# Side-chain replacements in a nanobody against ComFB

The surface that this nanobody covered on the competence protein ComFB was almost entirely helical, with acidic and other polar side chains set among small hydrophobic patches. All structures and binding outcomes here were predicted, and none was measured.

Target sequence: MILDNIHNHFENLVCEEIQRYQAKQGKTFSDHALEDVACLALNHLPARYVRHSVDIAFYLTPKEHADMDQQVSDAVAVAFDLVVLHPHQD

Starting nanobody: QVQLVETGGGLVQAGGSLRLSCATSGFLSDFNRAGWYRQAPGKERELVASISRRGRTVYADSVKGRFTISRDNAKNTISLEMNSLKPDDTAVYYCNIVDRYDAGEDNWGQGTQVTVSS

Predicted starting complex, target first:
């Protein structure tokens, strides 16, 4: 399928940010809670579909990279607050 | 080492209003999240409201529509406007402006007491 070889680059950035954020924590979140965080963050971020992640590195300026990183950091931090305040029942 | 000073607490009757302020020693624009927390006697400290670096706000359901968080980067302050106060809002209120997951350096001030009488 033609969609099998494309991805939203923000998925990678969100995954990396969640790992960084969780590594700083004194408590463990369940896999379902982390999936909720990822969904909340990604649904707030714009779409950035690519075939190859290295294309982002070559096409964007340092300012554009910093802005993407800030958008991701902001979205993930808000998503964790939302999950903490509104936990799902599993 | 960011220092935090909470002010604006006090005794108020139900239905009243208060405005809490948090002065910070660091540049507020350097932090991802700022938030107000509260702790009532015998309860755990809970998040009340938070505001992101880009201005997104999150509220606990119990305060949504009554409380408003704001930040003023020029003054390095975070504010919590509290309206329609209820006795259940009685607690010590704390601000925090670091990433809450910076585990080595959770800096909590003394807080400010809010007491809502019926």
């Amino acid at each position: 399928m033609i969609l099998d070889n494309i991805h939203n680059h923000f998925e990678n950035l969100v995954c990396e940010e969640i790992q960084r954020y969780q590594a700083k924590q004194g408590k463990t979140f369940s896999d379902h809670a982390l999936e909720d965080v990822a969904c909340l963050a990604l649904n707030h971020l714009p779409a950035r579909y690519v075939r190859h992640s290295v294309d982002i590195a070559f096409y964007l300026t340092p300012k554009e990279h910093a802005d993407m990183d800030q958008q991701v950091s902001d979205a993930v931090a808000v998503a964790f607050d939302l999950v903490v305040l509104h936990p799902h029942q599993d | 080492q960011v220092q935090l000073v909470e002010t604006g607490g006090g005794l108020v009757q139900a239905g009243g209003s208060l405005r809490l302020s948090c002065a910070t020693s660091g540049f507020l624009s350097d932090f991802n999240r700022a938030g107000w927390y509260r702790q009532a006697p015998g309860k755990e400290r809970e998040l009340v409201a938070s505001i992101s670096r880009r201005g997104r706000t999150v509220y606990a359901d119990s305060v949504k529509g009554r409380f408003t968080i704001s930040r003023d980067n020029a003054k390095n302050t975070i504010s919590l406007e509290m309206n329609s106060l209820k006795p259940d809002d009685t607690a010590v209120y704390y601000c925090n402006i670091v990433d809450r997951y910076d585990a080595g350096e959770d800096n909590w001030g003394q807080g400010t007491q809010v007491t809502v009488s019926s």

Residues are numbered sequentially along each chain, not by an antibody scheme. In the starting model, CDR1 and CDR2 lay along the target stretch from Asp67 to Leu82, framework Leu47 rested on target Asp81 and Leu85, and CDR3 reached target Lys24. Each mutant was made from, and compared with, the best design so far, called the parent sequence.

## S52D

Binder Ser52, in CDR2, formed a hydrogen bond with target Asp74. S52D likely made the nanobody a looser binder than the parent sequence and was dropped. No reliable bound arrangement emerged, but a carboxylate facing Asp74 would be expected to exchange a hydrogen bond for charge repulsion.

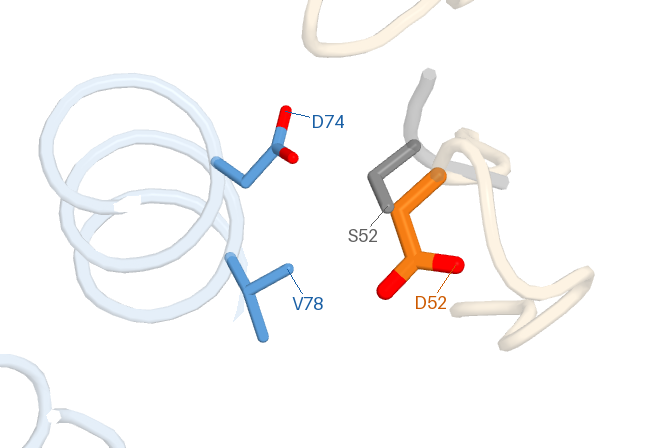
S52D beside target Asp74 and Val78, with the old side chain gray, the new one orange and target residues blue. Throughout, dashed lines are the polar contacts of just the one model drawn; a bond that most other predictions lack is treated as absent in the text.

## R33N

In CDR1, Arg33 lay against target Ala77, Val78 and Asp81, forming a salt bridge with the aspartate. In the R33N mutant, predicted recognition of the target was poorer than in the parent sequence, so arginine stayed. The mutant could not be placed with confidence. Asparagine, short and neutral, probably could not replace the ion pair.

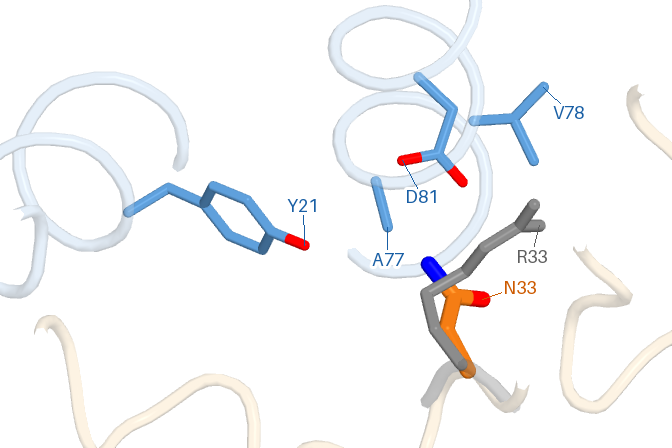
R33N laid onto the parent's pose, near target Tyr21, Ala77, Val78 and Asp81.

## S52T

This replacement added a methyl group to binder Ser52, the hydrogen-bond partner of target Asp74. For this nanobody, S52T was predicted to help binding greatly, and the mutant became the parent sequence. Thr52 kept the hydrogen bond and also packed against Asp74, while binder Val58 gained contact with target Val78. The branched side chain plausibly filled spare room while holding its hydroxyl toward the acid.

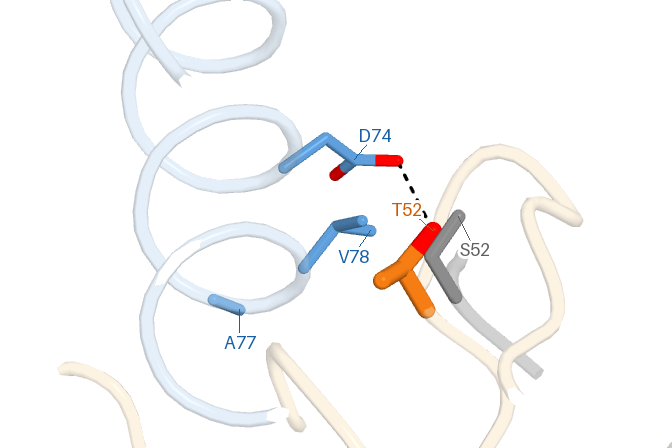
S52T with target Asp74, Ala77 and Val78.

## R33V

In the new parent sequence, binder Arg33 still touched target Ala77 and paired with Asp81. Grafting R33V onto it sharply loosened the modelled grip on the target, and the replacement was discarded. No dependable complex was obtained. Valine offers hydrophobic surface but, like asparagine, lacks the reach and charge that this position seemed to need.

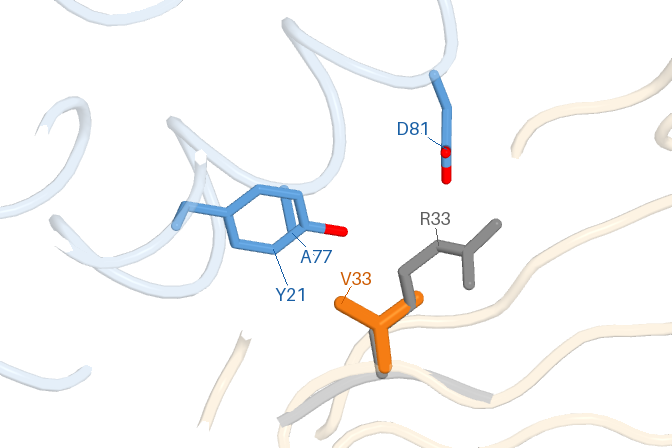
R33V superimposed on the parent's pose, with target Tyr21, Ala77 and Asp81.

## S50Y+R56K

In CDR2, Ser50 hydrogen-bonded to target Asp81, while Arg56 hydrogen-bonded to target His44 and lay against both His44 and Val78. Relative to the parent sequence, S50Y+R56K seemed in the prediction to strongly disfavor complex formation, and neither replacement was kept. The bound geometry was uncertain. Tyrosine may have crowded Asp81, or lysine may have lost the bond to His44; this mutant could not separate the two.

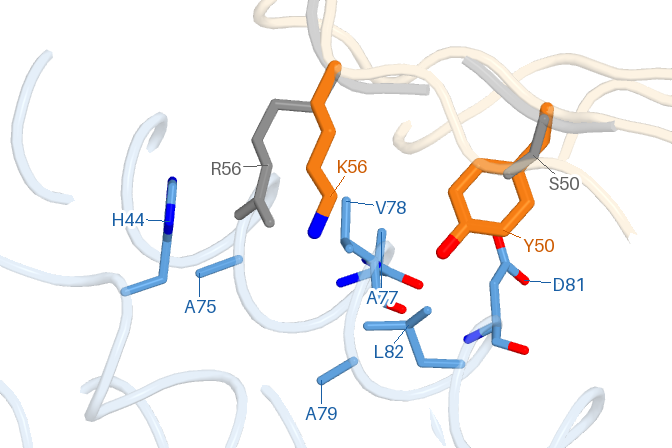
S50Y+R56K laid onto the parent's pose, with target residues including His44, Val78 and Asp81.

## S50K

Here binder Ser50 alone changed, giving up the hydroxyl that bonded to target Asp81. The S50K mutant was computed to be a far worse binder than the parent sequence and was set aside. It had no convincing placement on the target. Although lysine could in principle pair with aspartate, it was probably too long for a space suited to serine.

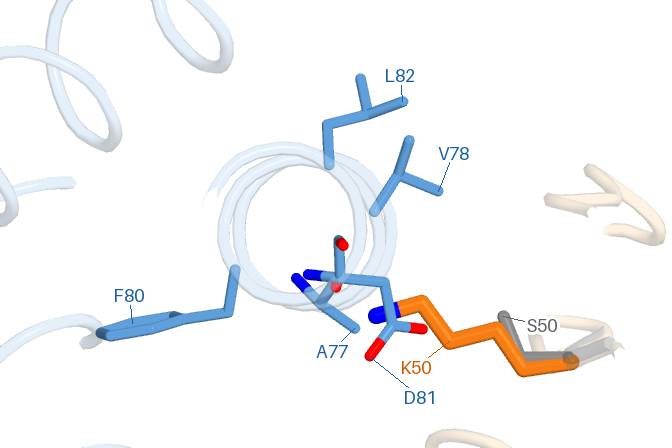
S50K on the parent's pose, near target Ala77, Val78, Phe80, Asp81 and Leu82.

## D102S

Asp102, in CDR3, only grazed target Lys24. D102S likely made the nanobody neither tighter nor looser than the parent sequence, which was retained. Serine was equally marginal beside Lys24, suggesting that the lost negative charge had contributed little.

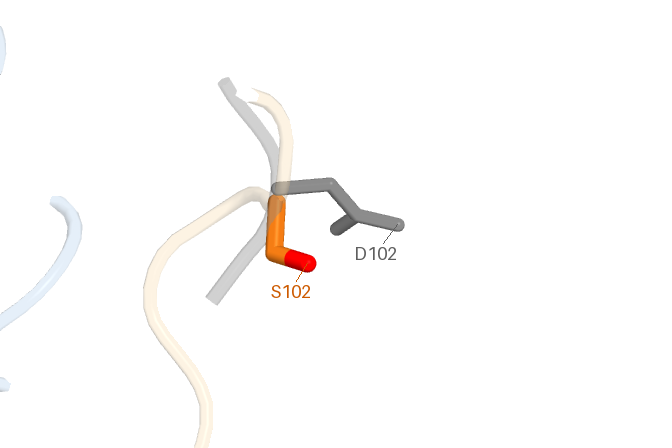
D102S, with no target residue near enough to draw.

## Y101E

The neighboring binder residue, Tyr101, also had only faint contact with target Lys24. In the Y101E mutant, predicted recognition was about equal to that of the parent sequence, so tyrosine stayed. Glutamate scarcely reached the lysine despite their opposite charges. Elsewhere, binder Asp61 gained a hydrogen bond to target His86, without evident benefit.

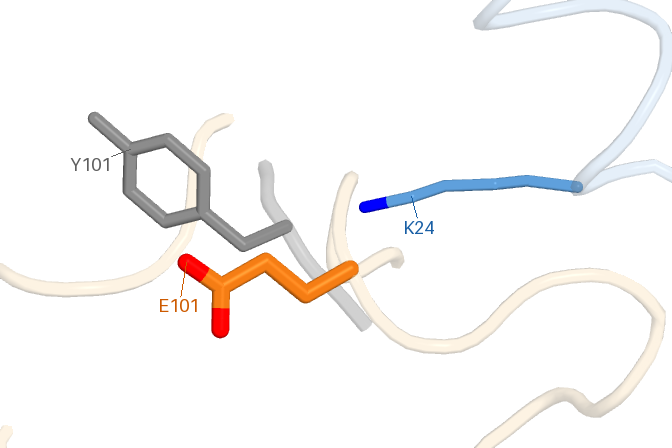
Y101E beside target Lys24.

## D99N

Asp99, in CDR3, was linked to target Lys24 by a backbone hydrogen bond. For this binder, D99N was modelled as binding-neutral and was not adopted. The bond survived, so it apparently did not require the charge. A new salt bridge between binder Arg100 and target Glu17 brought no clear gain.

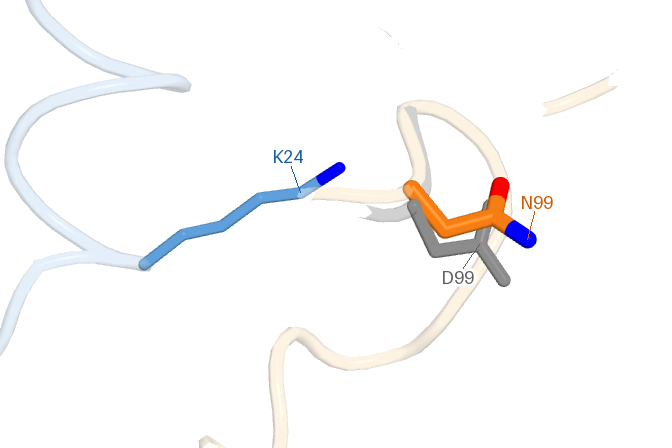
D99N beside target Lys24.

## R33N+R53E

Binder Arg33 contacted target Ala77 and Asp81, and Arg53 of CDR2 rested on target Gln70. Grafting R33N+R53E onto the parent sequence greatly loosened its predicted grip, and the pair was rejected. No trustworthy pose resulted. Losing the Asp81 salt bridge would fit both earlier Arg33 mutants, although an added glutamate near this acidic helix may also have mattered.

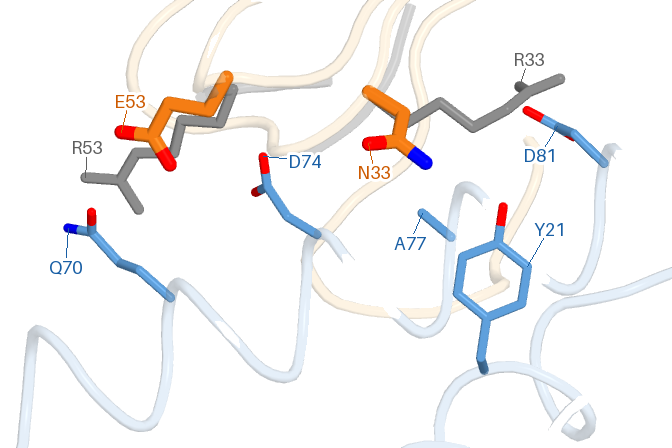
R33N+R53E overlaid on the parent's pose, with target Tyr21, Gln70, Asp74, Ala77 and Asp81.

## N32T+R54G

Asn32 of CDR1 touched and hydrogen-bonded to target Ser73. Arg54 of CDR2 lay across target Gln70, Gln71 and Asp74, with a backbone hydrogen bond to Asp74. Relative to the parent sequence, N32T+R54G was predicted to favor complex formation, and both replacements were carried forward.

Thr32 now packed against target Tyr21 instead of Ser73, and Gly54 kept only the backbone bond. Threonine's methyl group may have suited the aromatic ring, or glycine may have let the loop settle more easily around Asp74. Neither was tested alone, so the credit belonged to the pair.

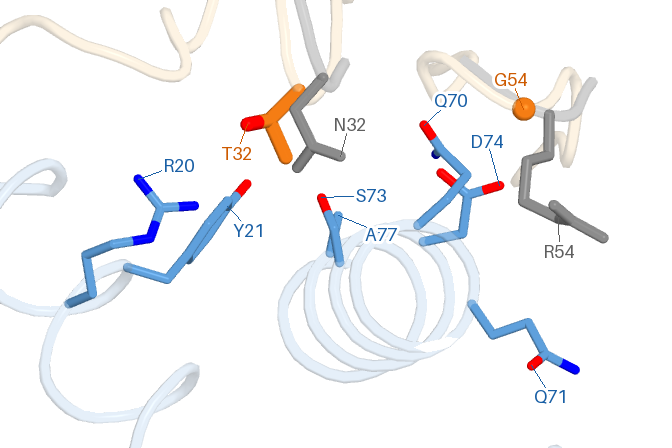
N32T+R54G with target residues including Tyr21, Gln70, Ser73 and Asp74.

## V98I+E105P

Within CDR3, Val98 sat against target Tyr21 and Lys24, whereas Glu105 had no persistent partner on the target. The V98I+E105P mutant was computed to be about as good a binder as the parent sequence and was not kept. Ile98 preserved valine's contacts, as a similar branched side chain might. Pro105 met target Gly26, to no apparent advantage.

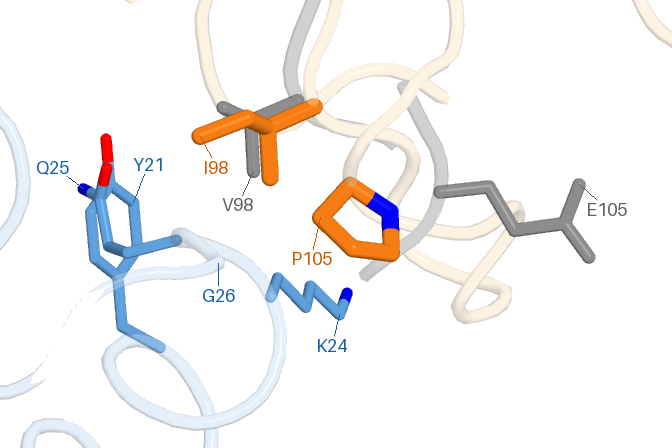
V98I+E105P with target Tyr21, Lys24, Gln25 and Gly26.

## E105P

Binder Glu105, which lacked a lasting target contact, was next replaced alone. E105P likely left binding neither tighter nor looser, and the parent sequence stood. This time proline made no steady contact either, suggesting that its meeting with target Gly26 had been incidental.

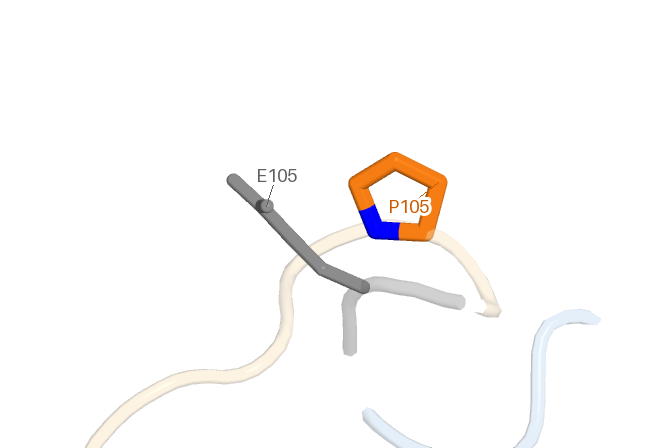
E105P, with no target residue close enough to show.

## S50Y

Binder Ser50, still hydrogen-bonded to target Asp81, was changed to tyrosine on its own. In the S50Y mutant, predicted recognition was far poorer than in the parent sequence, and serine was retained. No reliable complex emerged. Tyrosine alone could therefore have accounted for the S50Y+R56K result. Together with S50K, this pointed to a size limit that neither a hydroxyl nor a positive charge overcame.

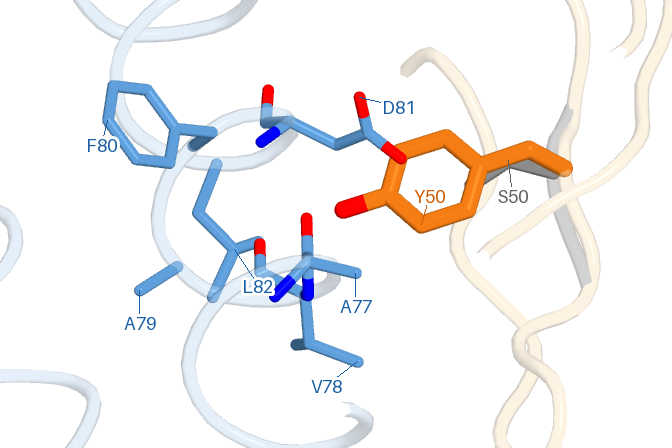
S50Y laid onto the parent's pose, beside target Ala77 through Leu82.

## R56I

Binder Arg56 leaned on target His44 and Val78, by now without its hydrogen bond. For this nanobody, R56I was predicted to be binding-neutral, so arginine remained. Ile56 kept the Val78 contact and exchanged His44 for target Asp74. Nonpolar packing apparently served here about as well as a long, charged side chain.

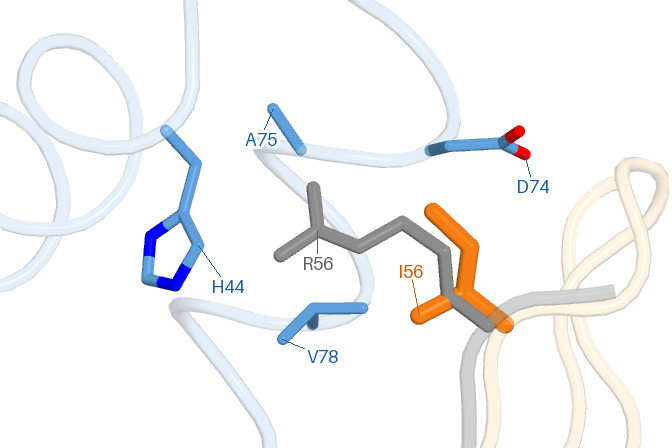
R56I with target His44, Asp74, Ala75 and Val78.

## G104A

Gly104, in CDR3, merely brushed target Lys24. Grafting G104A onto the parent sequence left its modelled grip essentially unchanged, and the replacement was not carried forward. Alanine made the same glancing contact, so its methyl group probably found nothing to fill.

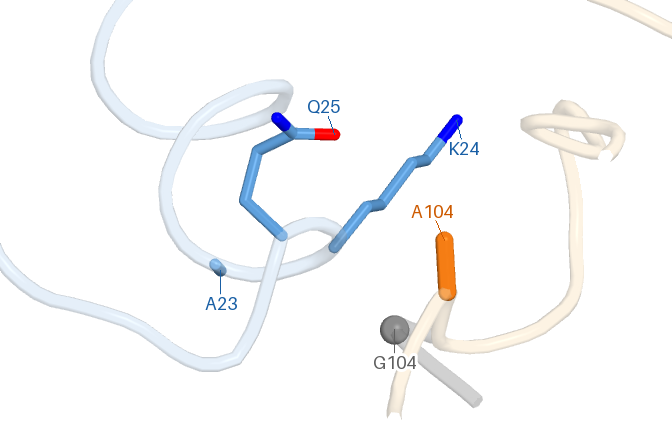
G104A near target Ala23, Lys24 and Gln25.

## E105P+D106G

Neither Glu105 nor Asp106 of CDR3 engaged the target consistently. Relative to the parent sequence, E105P+D106G seemed to leave predicted complex formation unaffected, and it was passed over. Both new residues just skimmed target Lys24. The two acids probably lay too far toward the rim to matter much.

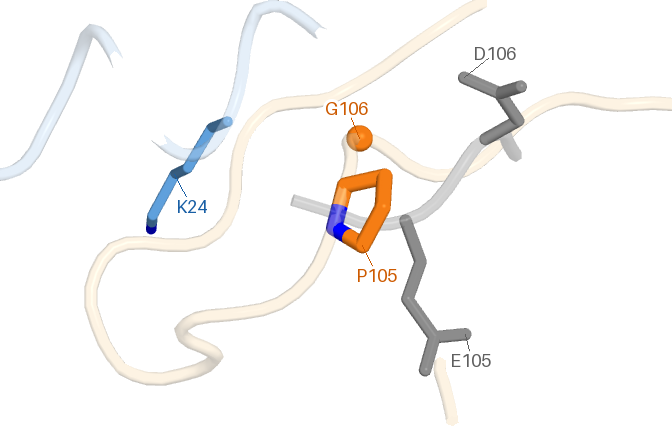
E105P+D106G near target Lys24.

## V98I+A103D

Binder Val98 rested on target Tyr21 and Lys24, while Ala103, also in CDR3, hardly reached Lys24. The V98I+A103D mutant was predicted to bind about as well as the parent sequence, which again stood. Isoleucine kept both contacts, and Asp103 only grazed target Ala23 and Lys24. As with Y101E, an added acid near that lysine produced no salt bridge to it.

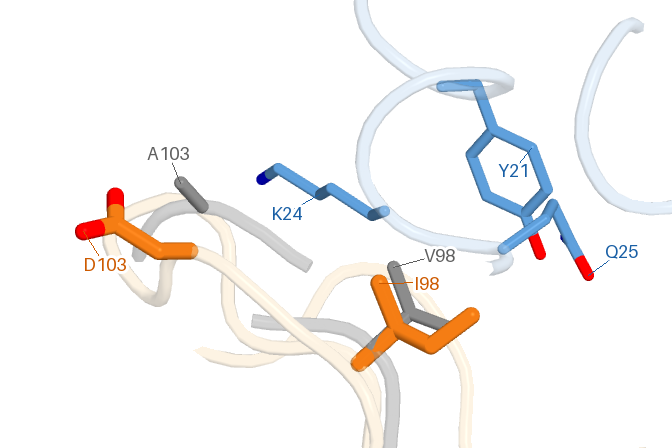
V98I+A103D with target Tyr21, Lys24 and Gln25.

## V58W+R100W

Val58 of CDR2 nestled against target Val78, Asp81 and Leu82, while Arg100 of CDR3 lightly touched target Arg20 and Lys24. V58W+R100W likely made the nanobody a far looser binder than the parent sequence and was discarded. Its position on the target was uncertain. Tryptophan may have overfilled the site at 58 or clashed at 100, but neither effect was isolated.

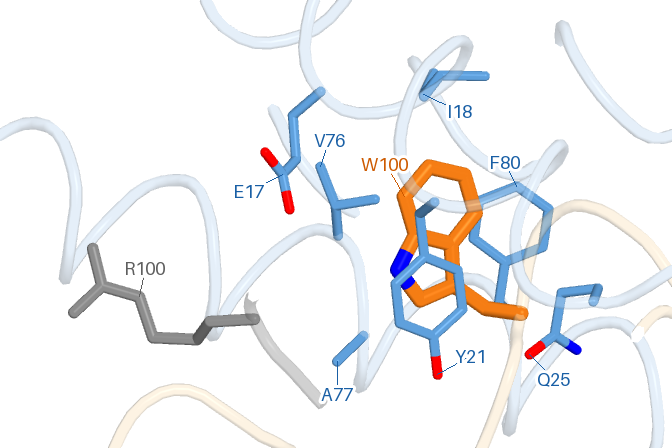
R100W laid onto the parent's pose, with target residues including Glu17, Tyr21, Ala77 and Phe80.

## The resulting design

The best design carried N32T+S52T+R54G: QVQLVETGGGLVQAGGSLRLSCATSGFLSDFTRAGWYRQAPGKERELVASITRGGRTVYADSVKGRFTISRDNAKNTISLEMNSLKPDDTAVYYCNIVDRYDAGEDNWGQGTQVTVSS

It was predicted to bind far better than the starting nanobody, although confidence in its modelled interface was only moderate.

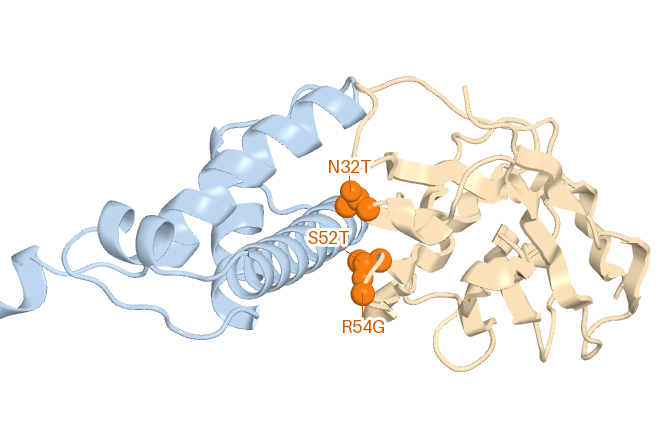
The whole final complex, with the target pale blue, the binder pale orange and the side chains that differ from the start as orange spheres.

## What ComFB asked of a binder

The predictions favored a binder organized around two target aspartates. At Asp74, they preferred threonine at binder position 52, supplying both a hydrogen bond and packing, alongside a backbone bond from position 54. Gly54 was favored jointly with binder Thr32, which met target Tyr21. At Asp81, they favored the binder's long, positive Arg33 and small, hydrogen-bonding Ser50.

Packing surrounded these polar anchors. Binder Leu47 and Val58 together covered target Val78, Asp81, Leu82 and Leu85, and binder Arg53 met target Gln70. Position 56 accepted arginine or isoleucine, and position 98 accepted valine or isoleucine against target Tyr21 and Lys24.

The predictions argued against an acid at binder position 52, short neutral residues at 33, large residues at 50, and tryptophans at 58 and 100 together. The replacements tried at 99 and from 101 to 106 were tolerated but offered no predicted gain, even when new contacts appeared.